# Nanobody swaps against the molybdopterin synthase sulfur carrier subunit

The target was the bacterial molybdopterin synthase sulfur carrier subunit.

Target sequence: MQIAVHCYGATRLHTGSDTLMLSLPEPATVADALAALASRSEAFAALLKQCAVAIGDELVRRTHPLKPGDELALLPPVAGG

Starting nanobody, numbered sequentially along the chain: EVQLVESGGGVVQPGGSLRLSCAASGSTIIGYLMAWYRQAPGKQRELVALIMPNGGAWSADSVKGRFTISRVNAKDTVYLQMNSLRPEDTALYYCYMIDIDSTSDEKYWGQGTLVTVSS

A model of the two together, with the target as the first chain:
């Protein structure tokens, strides 16, 4: 299945783009999408562990099932923590 | 039973400040992502700010620099400090709690607290 990923803040540094597409086998979860992205580098893997993920306006859990055409927003922390 | 109760809403003039509170009962907030959403009349609900279990925070561009989310785990309470309020911030503000690392669909909504910004 094809999943669009919207990269915000520091996540764009690791992907080189505001948006990218992932190909994932079905069935897949948000965790599977994050694992595919994390394989790009150790630094990105560490950042992704600190990101919230949204589909539309809904914040989702890591085990949330994905559907073809879902659009994931990567919301990195800006301050605090 | 887990419940989220918002408070601190009210009527303020433009440029004013309010502090919203969300108290959780029936569960600790430790380990949960906490968030504030808002919905203006006739508009879709939108995410305003979130705070990760470890304290890392994010806020929407529309409120960045004006709103600050915080959490006090010992009180099972999350806060939204709203400064430099504008008429377009008028909305019903909802607290949201989700376990992003759970295998179950564990998420909770509050009933909302109304914020009105008007002259």
């Amino acid at each position: 299945m094809q999943i669009a990923v919207h990269c915000y803040g520091a996540t764009r540094l690791h992907t080189g783009s505001d948006t990218l597409m992932l190909s994932l086998p079905e069935p897949a979860t948000v965790a599977d999408a994050l694992a595919a992205l994390a394989s790009r580098s150790e630094a990105f893997a560490a950042l992704l562990k600190q990101c919230a993920v949204a589909i539309g306006d809904e914040l989702v859990r890591r085990t949330h099932p994905l559907k073809p055409g879902d659009e994931l927003a990567l919301l990195p922390p800006v301050a605090g923590g | 039973e887990v419940q989220l109760v918002e408070s601190g809403g009210g009527v303020v003039q433009p440029g004013g400040s309010l502090r919203l509170s969300c108290a959780a009962s029936g569960s600790t907030i430790i380990g949960y992502l906490m968030a504030w959403y808002r919905q203006a009349p006739g508009k879709q609900r939108e995410l305003v700010a979130l705070i990760m279990p470890n304290g890392g925070a994010w806020s929407a561009d529309s409120v960045k620099g004006r709103f600050t989310i915080s959490r006090v785990n010992a009180k099972d309470t999350v806060y939204l400090q709203m400064n430099s309020l504008r008429p377009e911030d008028t909305a019903l503000y909802y607290c949201y709690m989700i376990d992003i690392d759970s295998t179950s669909d564990e998420k909770y909504w509050g009933q909302g607290t109304l914020v009105t910004v008007s002259s």

Every structure and binding outcome here was computed, and none was measured in an experiment.

## 1. S102L

Binder S102, in CDR3, made a backbone hydrogen bond to target T63. With S102L, the binder was predicted to bind far less tightly than the starting design, which remained the baseline. The candidate could not be placed on the target with confidence. A backbone bond does not need a particular side chain, so the trouble may have been leucine's bulk disturbing the loop.

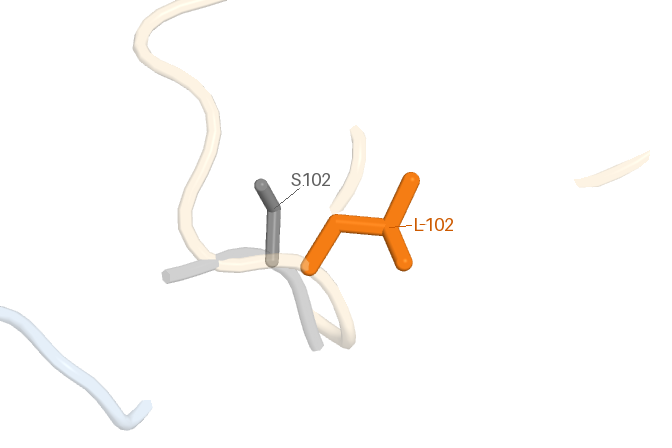
Close-up of S102L, with the old side chain gray and the new one orange; target residues, otherwise blue, are too distant to be drawn. The close-ups each come from a single predicted structure, whose polar contacts are dashed; some don't hold up in repeat predictions, and the text doesn't count them.

## 2. G55H/S102L/S104Y

Binder G55, in CDR2, only grazed target G81, while S102 and S104 in CDR3 made backbone hydrogen bonds to target T63 and R61, respectively. Judged against the baseline, this candidate's predicted hold was far looser, and it was dropped. No reliable binding pose emerged. S102L had already been enough for a large loss, so little could be learned about the other swaps.

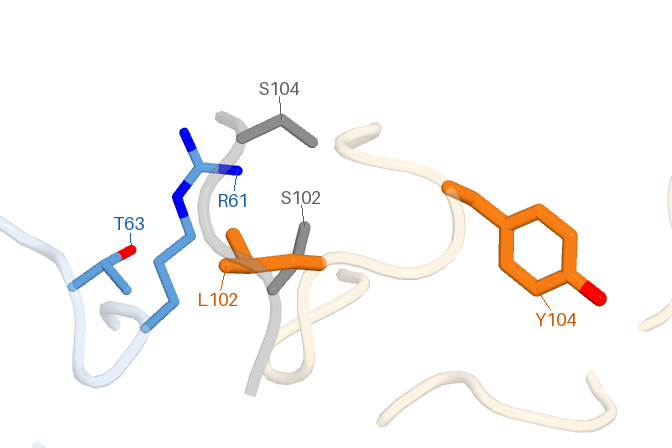
S102L and S104Y, shown with target R61 and T63.

## 3. N54T/Y96F/I98V

Binder N54, in CDR2, had no steady partner. In CDR3, Y96 lay against target L59 and hydrogen-bonded to its backbone, and I98 rested on target V60. Scoring suggested much poorer binding, so the baseline stood. The modelled complex was too uncertain to show contacts. Phenylalanine lacks tyrosine's hydrogen-bonding hydroxyl and valine is shorter than isoleucine. Either loss could have mattered, but none of the swaps was tested separately.

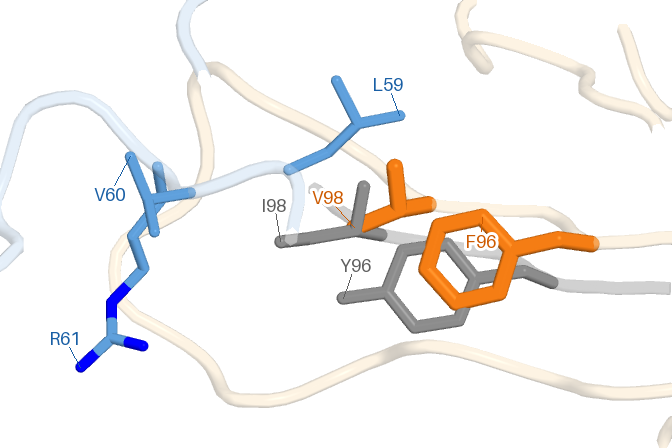
Y96F and I98V beside target L59, V60 and R61.

## 4. D99W

Binder D99, in CDR3, made only glancing contact with target R61. Scoring of D99W placed its predicted binding far below the baseline, and the swap was discarded. The binder had no dependable position on the target. So faint an original contact did not explain the loss, though a large indole in place of a small acid may have changed the shape of CDR3.

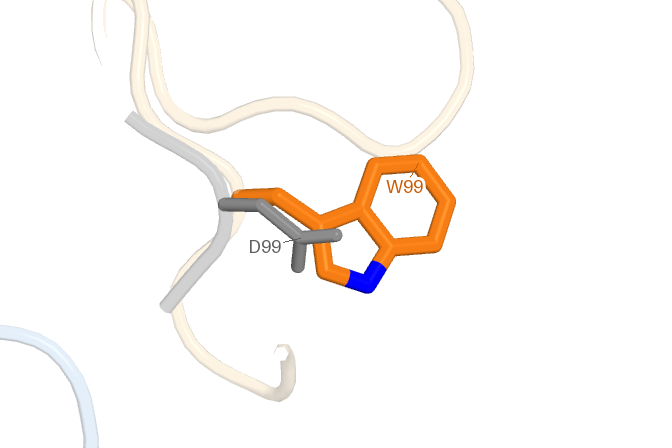
Close-up of D99W, with no target residue near enough to be drawn.

## 5. S102N

This swap put a polar amide at binder S102, the residue with a backbone hydrogen bond to target T63. With S102N, the modelled binder appeared to bind less tightly, and the baseline was retained. Its placement was uncertain. Asparagine and leucine differ in polarity but are both larger than serine, which pointed to size as the shared problem.

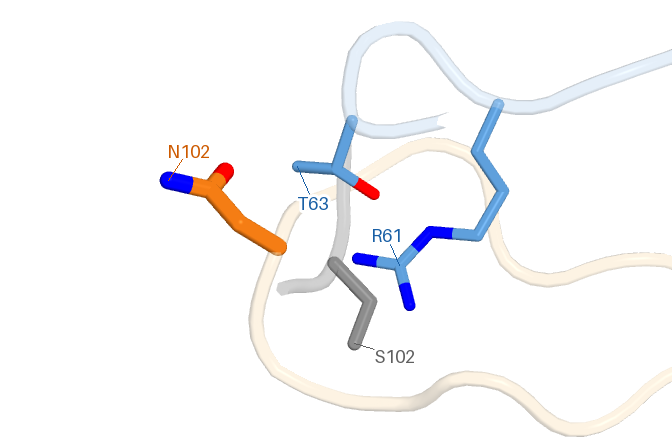
S102N, shown with target R61 and T63.

## 6. S102A

Alanine removed the hydroxyl from binder S102, whose link to target T63 was a backbone hydrogen bond. Judged against the baseline, the predicted hold of S102A was firmer, and it became the new baseline. A102 kept the bond to T63, so the contacts alone did not explain the gain. Taken with the leucine and asparagine results, it suggested that this part of the loop suited a very small side chain and had no need of a hydroxyl.

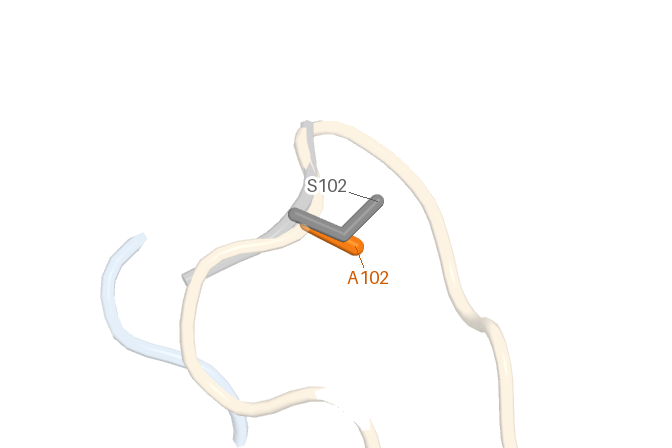
Close-up of S102A, with no target residue within drawing distance.

## 7. I100L

Binder I100, in CDR3, shared a backbone-to-backbone hydrogen bond with target R62. Scoring I100L suggested much poorer binding, and isoleucine stayed. The prediction yielded no trustworthy arrangement of the two proteins. Leucine matches isoleucine in size but branches one carbon farther from the main chain. Branching close to the backbone may have helped hold this segment in the shape needed to pair with R62.

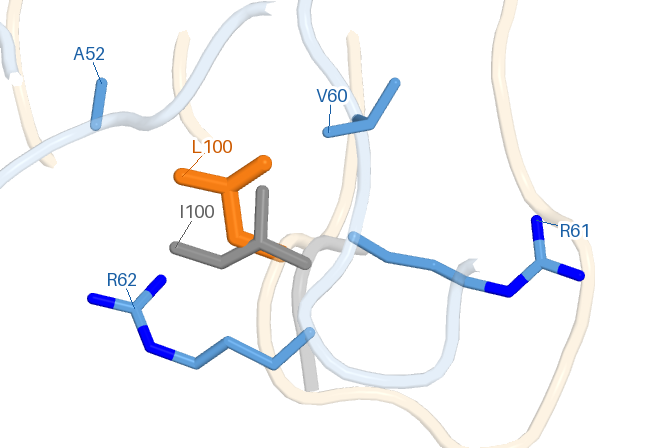
I100L among target A52, V60, R61 and R62.

## 8. W58E

Binder W58, in CDR2, lay against target L75. Scoring of W58E put its expected binding far below the baseline, so it was not kept. No convincing pose was found. Glutamate replaced a broad aromatic face with a charged group that is costly to bury, probably a poor match for the nonpolar surface of L75.

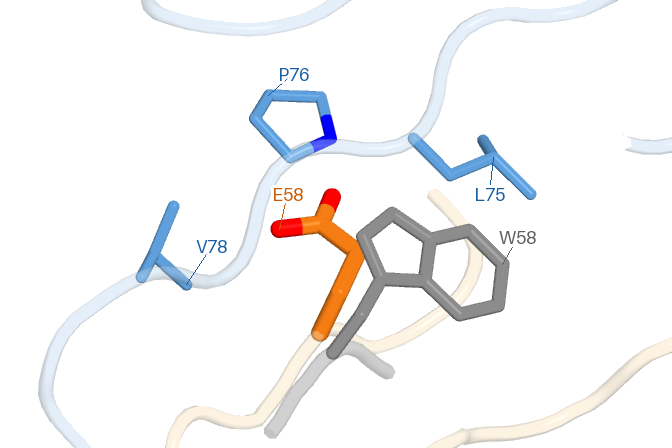
W58E beside target L75, P76 and V78.

## 9. D101Y

Binder D101, in CDR3, only brushed target R62. With D101Y, the binder was predicted to bind more tightly, and the swap joined S102A in the baseline. Y101 packed against R62, and binder framework residue Y37 recovered packing against target L59. An acid might seem the natural partner for arginine, but the aspartate had formed no steady salt bridge. An aromatic ring can lie along arginine's long side chain and flat charged tip, which likely made better use of this position.

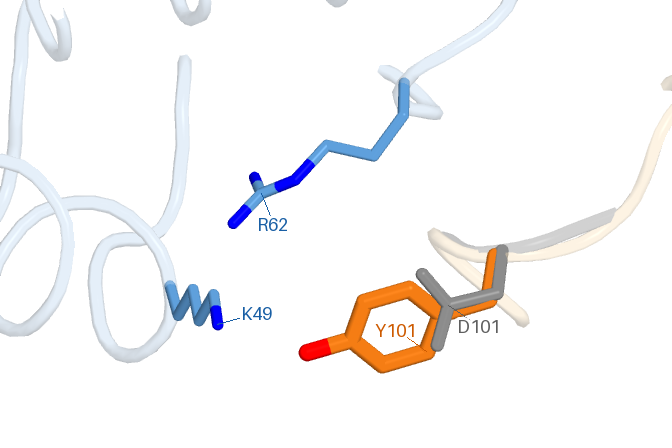
D101Y, shown with target K49 and R62.

## 10. L50I

Binder L50, in CDR2, sat against a nonpolar patch formed by target A52, L59 and L75. Compared with the baseline, the L50I candidate's computed hold was looser, and it was set aside. I50 touched the same residues. Elsewhere, binder R45 gained a salt bridge with target D57, while binder N54 lost a hydrogen bond that it made to target Q50 in the baseline. Isoleucine may have fitted the patch less well and shifted CDR2, though these mixed changes did not settle the cause.

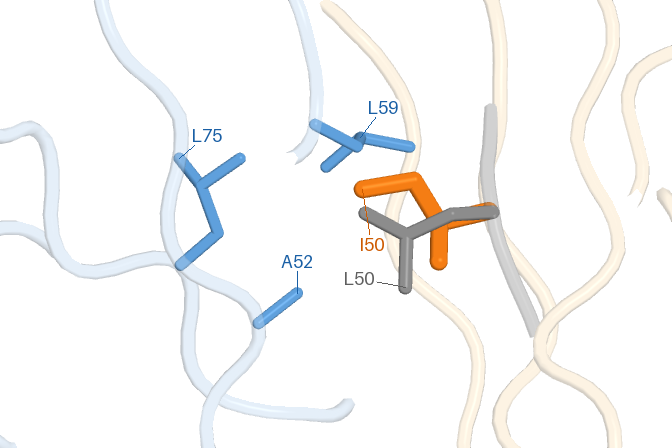
L50I against target A52, L59 and L75.

## 11. A57V/Y96R/D105S

Binder A57, in CDR2, paired backbone to backbone with target V78. In CDR3, Y96 packed against target L59 and hydrogen-bonded to its backbone, and D105 formed a salt bridge with target R61. Scoring suggested much poorer binding, and the baseline was unchanged. The candidate had no well-defined binding mode. Crowding near V78, a charge beside L59 and removal of the salt bridge were all plausible causes that could not be told apart.

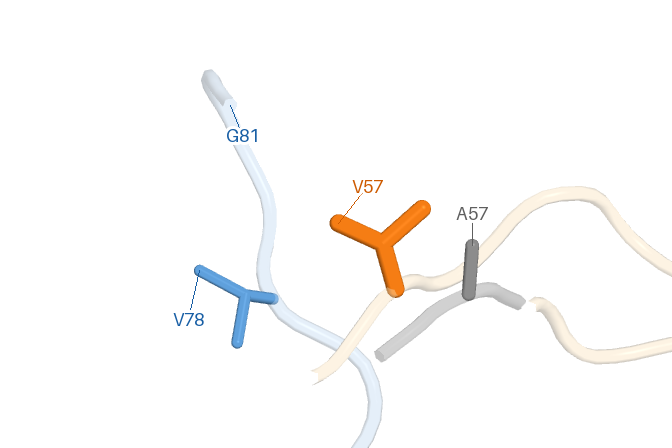
A57V, shown with target V78 and G81.

## 12. M52L/G55D/S104T

In the binder's CDR2, M52 rested on target C51 and A52, and G55 had no steady contact. Binder S104 lightly touched target R61 and T63. Scoring placed the candidate below the baseline in predicted binding, and it was dropped. L52 packed against target Q50 instead, D55 grazed target G81, and T104 grazed R61. Branched leucine may have been unable to reach where flexible methionine had, but the accompanying swaps could also have contributed.

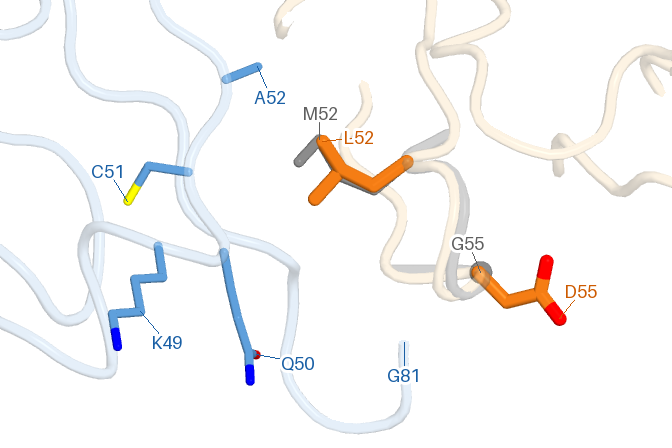
M52L and G55D with target K49, Q50, C51, A52 and G81.

## 13. L50F

This swap put an aromatic ring at binder L50, which contacted target A52, L59 and L75. With L50F, the modelled binder appeared to bind more tightly, and the swap was carried forward with D101Y and S102A.

F50 kept the same partners. Binder L33 gained packing against target L59, and binder R45 formed a salt bridge with target D57. Meanwhile, binder Y37 lost its packing against L59, and binder M52 came away from target C51 and A52. A flat, larger ring probably covered the patch better than leucine or isoleucine, although the rearrangement around it may also have counted.

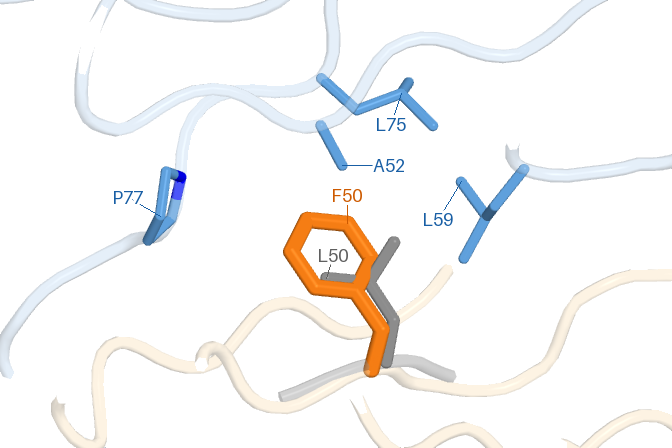
L50F against target A52, L59, L75 and P77.

## 14. L33R

Binder L33, in CDR1, now lay against target L59. Judged against the baseline, the predicted hold of L33R was far looser, and leucine was retained. The complex could not be modelled with confidence. Target L59 belonged to the nonpolar patch covered by binder F50, and a long, charged arginine was probably hard to accommodate there.

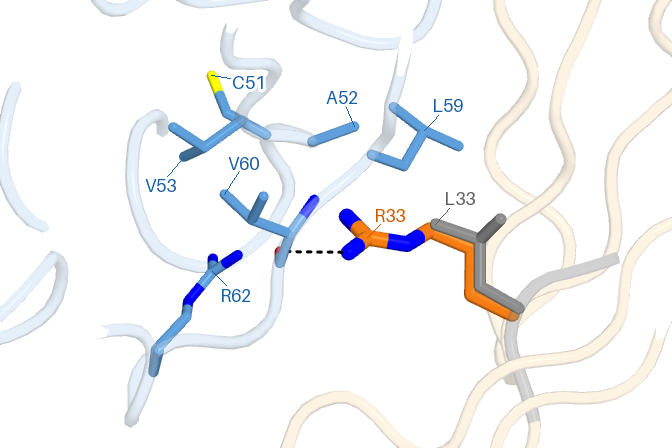
L33R with target C51, A52, V53, L59, V60 and R62.

## 15. I100P/Y101W/A102S

Binder I100 paired with the backbone of target R62, binder Y101 packed against that same arginine, and binder A102 made a backbone hydrogen bond to target T63. Scoring suggested much poorer binding, and none of these CDR3 swaps was kept. No reliable pose remained. Proline lacks a backbone NH and restricts the chain's shape, so it could have broken the pairing with R62. The candidate also enlarged the ring at 101 and undid the favorable alanine swap, leaving the cause unresolved.

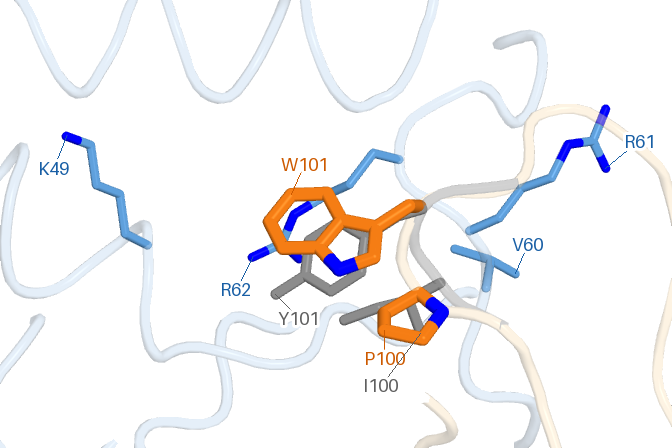
Y101W and I100P, with the candidate laid onto the earlier design's pose, beside target K49, V60, R61 and R62.

## 16. S104Q

Binder S104 made only marginal contact with target R61 and T63. Scoring of S104Q placed its predicted binding about level with the baseline, which therefore kept serine. Q104 skimmed the same residues. The position seemed peripheral enough to accept a longer polar side chain without gaining anything from it.

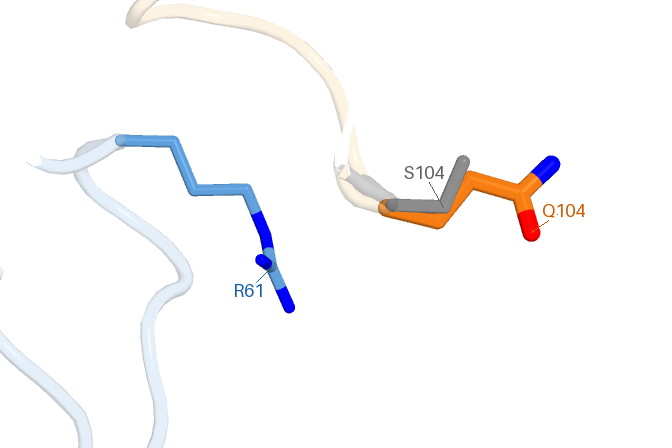
S104Q beside target R61.

## 17. G56S/S59K/S104Q

In the binder's CDR2, G56 just reached target P77 and S59 had no steady partner, while S104 in CDR3 brushed target R61 and T63. With these swaps, the binder was predicted to bind more tightly, and all three entered the baseline.

S56 packed against P77, as did binder F50, and binder A57 gained packing against target G81. K59 made no lasting contact, and Q104 stayed marginal. Since S104Q alone had been neutral, a closer fit of CDR2 to the target's C-terminal tail was a reasonable explanation, but the effects of G56S and S59K were not separated.

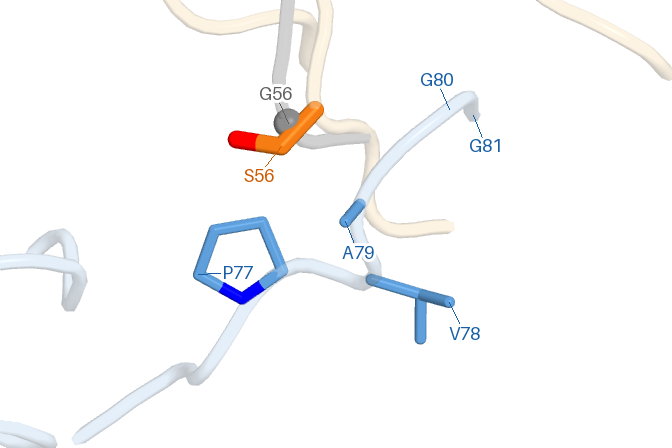
G56S alongside target P77, V78, A79, G80 and G81.

## 18. S56T/T103G/D105Y

Binder S56 rested on target P77. In CDR3, T103 grazed target R61 and T63, and D105 formed a salt bridge with R61. Judged against the baseline, this candidate's computed hold was far looser, and it was discarded.

T56 packed against target P77 and V78, G103 kept the same faint contacts, and binder Y101 gained a hydrogen bond to the backbone of target K49. Y105, however, hardly reached R61. Losing the salt bridge may have outweighed the added contacts, though a more flexible loop from glycine or strain from threonine could not be excluded.

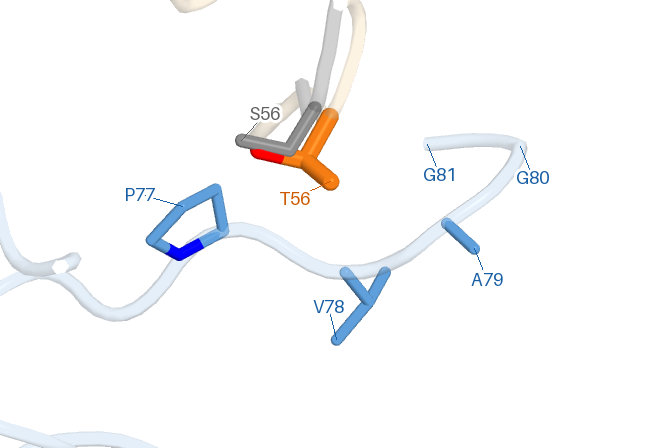
S56T alongside target P77, V78, A79, G80 and G81.

## The final design

The best design overall was candidate 17, which carried L50F/G56S/S59K/D101Y/S102A/S104Q. It was predicted to bind far better than the starting nanobody, and its interface was modelled with confidence.

Final sequence: EVQLVESGGGVVQPGGSLRLSCAASGSTIIGYLMAWYRQAPGKQRELVAFIMPNGSAWKADSVKGRFTISRVNAKDTVYLQMNSLRPEDTALYYCYMIDIYATQDEKYWGQGTLVTVSS

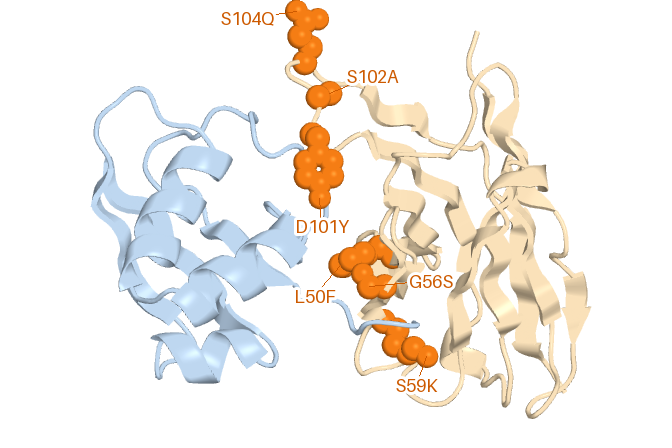
The whole final complex, with the target pale blue, the binder pale orange and the side chains that differ from the start as orange spheres.

## What this target wants from a binder

The predictions favored nonpolar and aromatic cover for target A52, L59, L75 and P77. Binder F50 reached across this surface, with L33 and L47 on L59, W58 on L75 and P77, and M52 on P77. Small residues suited the neighboring tail, where binder S56 met target P77 and binder A57 paired with the backbone of target V78.

Along target D57 to T63, the favored design combined backbone hydrogen bonds with complementary charges. Binder tyrosines Y37 and Y96 bonded to the target backbone, I98 covered target V60, and I100 and A102 made backbone bonds to target R62 and T63. Positive binder residues met the acids, R45 with target D57 and E58 and K107 with E58, while binder D105 paired with target R61. Within CDR3, the predictions preferred isoleucine at 100, tyrosine at 101 and alanine at 102, and accepted serine or glutamine at 104.

They disfavored charges in place of binder L33 or W58, tryptophan at 99, larger side chains at 102, and the seemingly mild changes in branching of L50I and I100L. Candidates that replaced binder M52, Y96 or D105 also lost predicted binding, but always alongside other swaps, so the case for keeping those residues was less direct.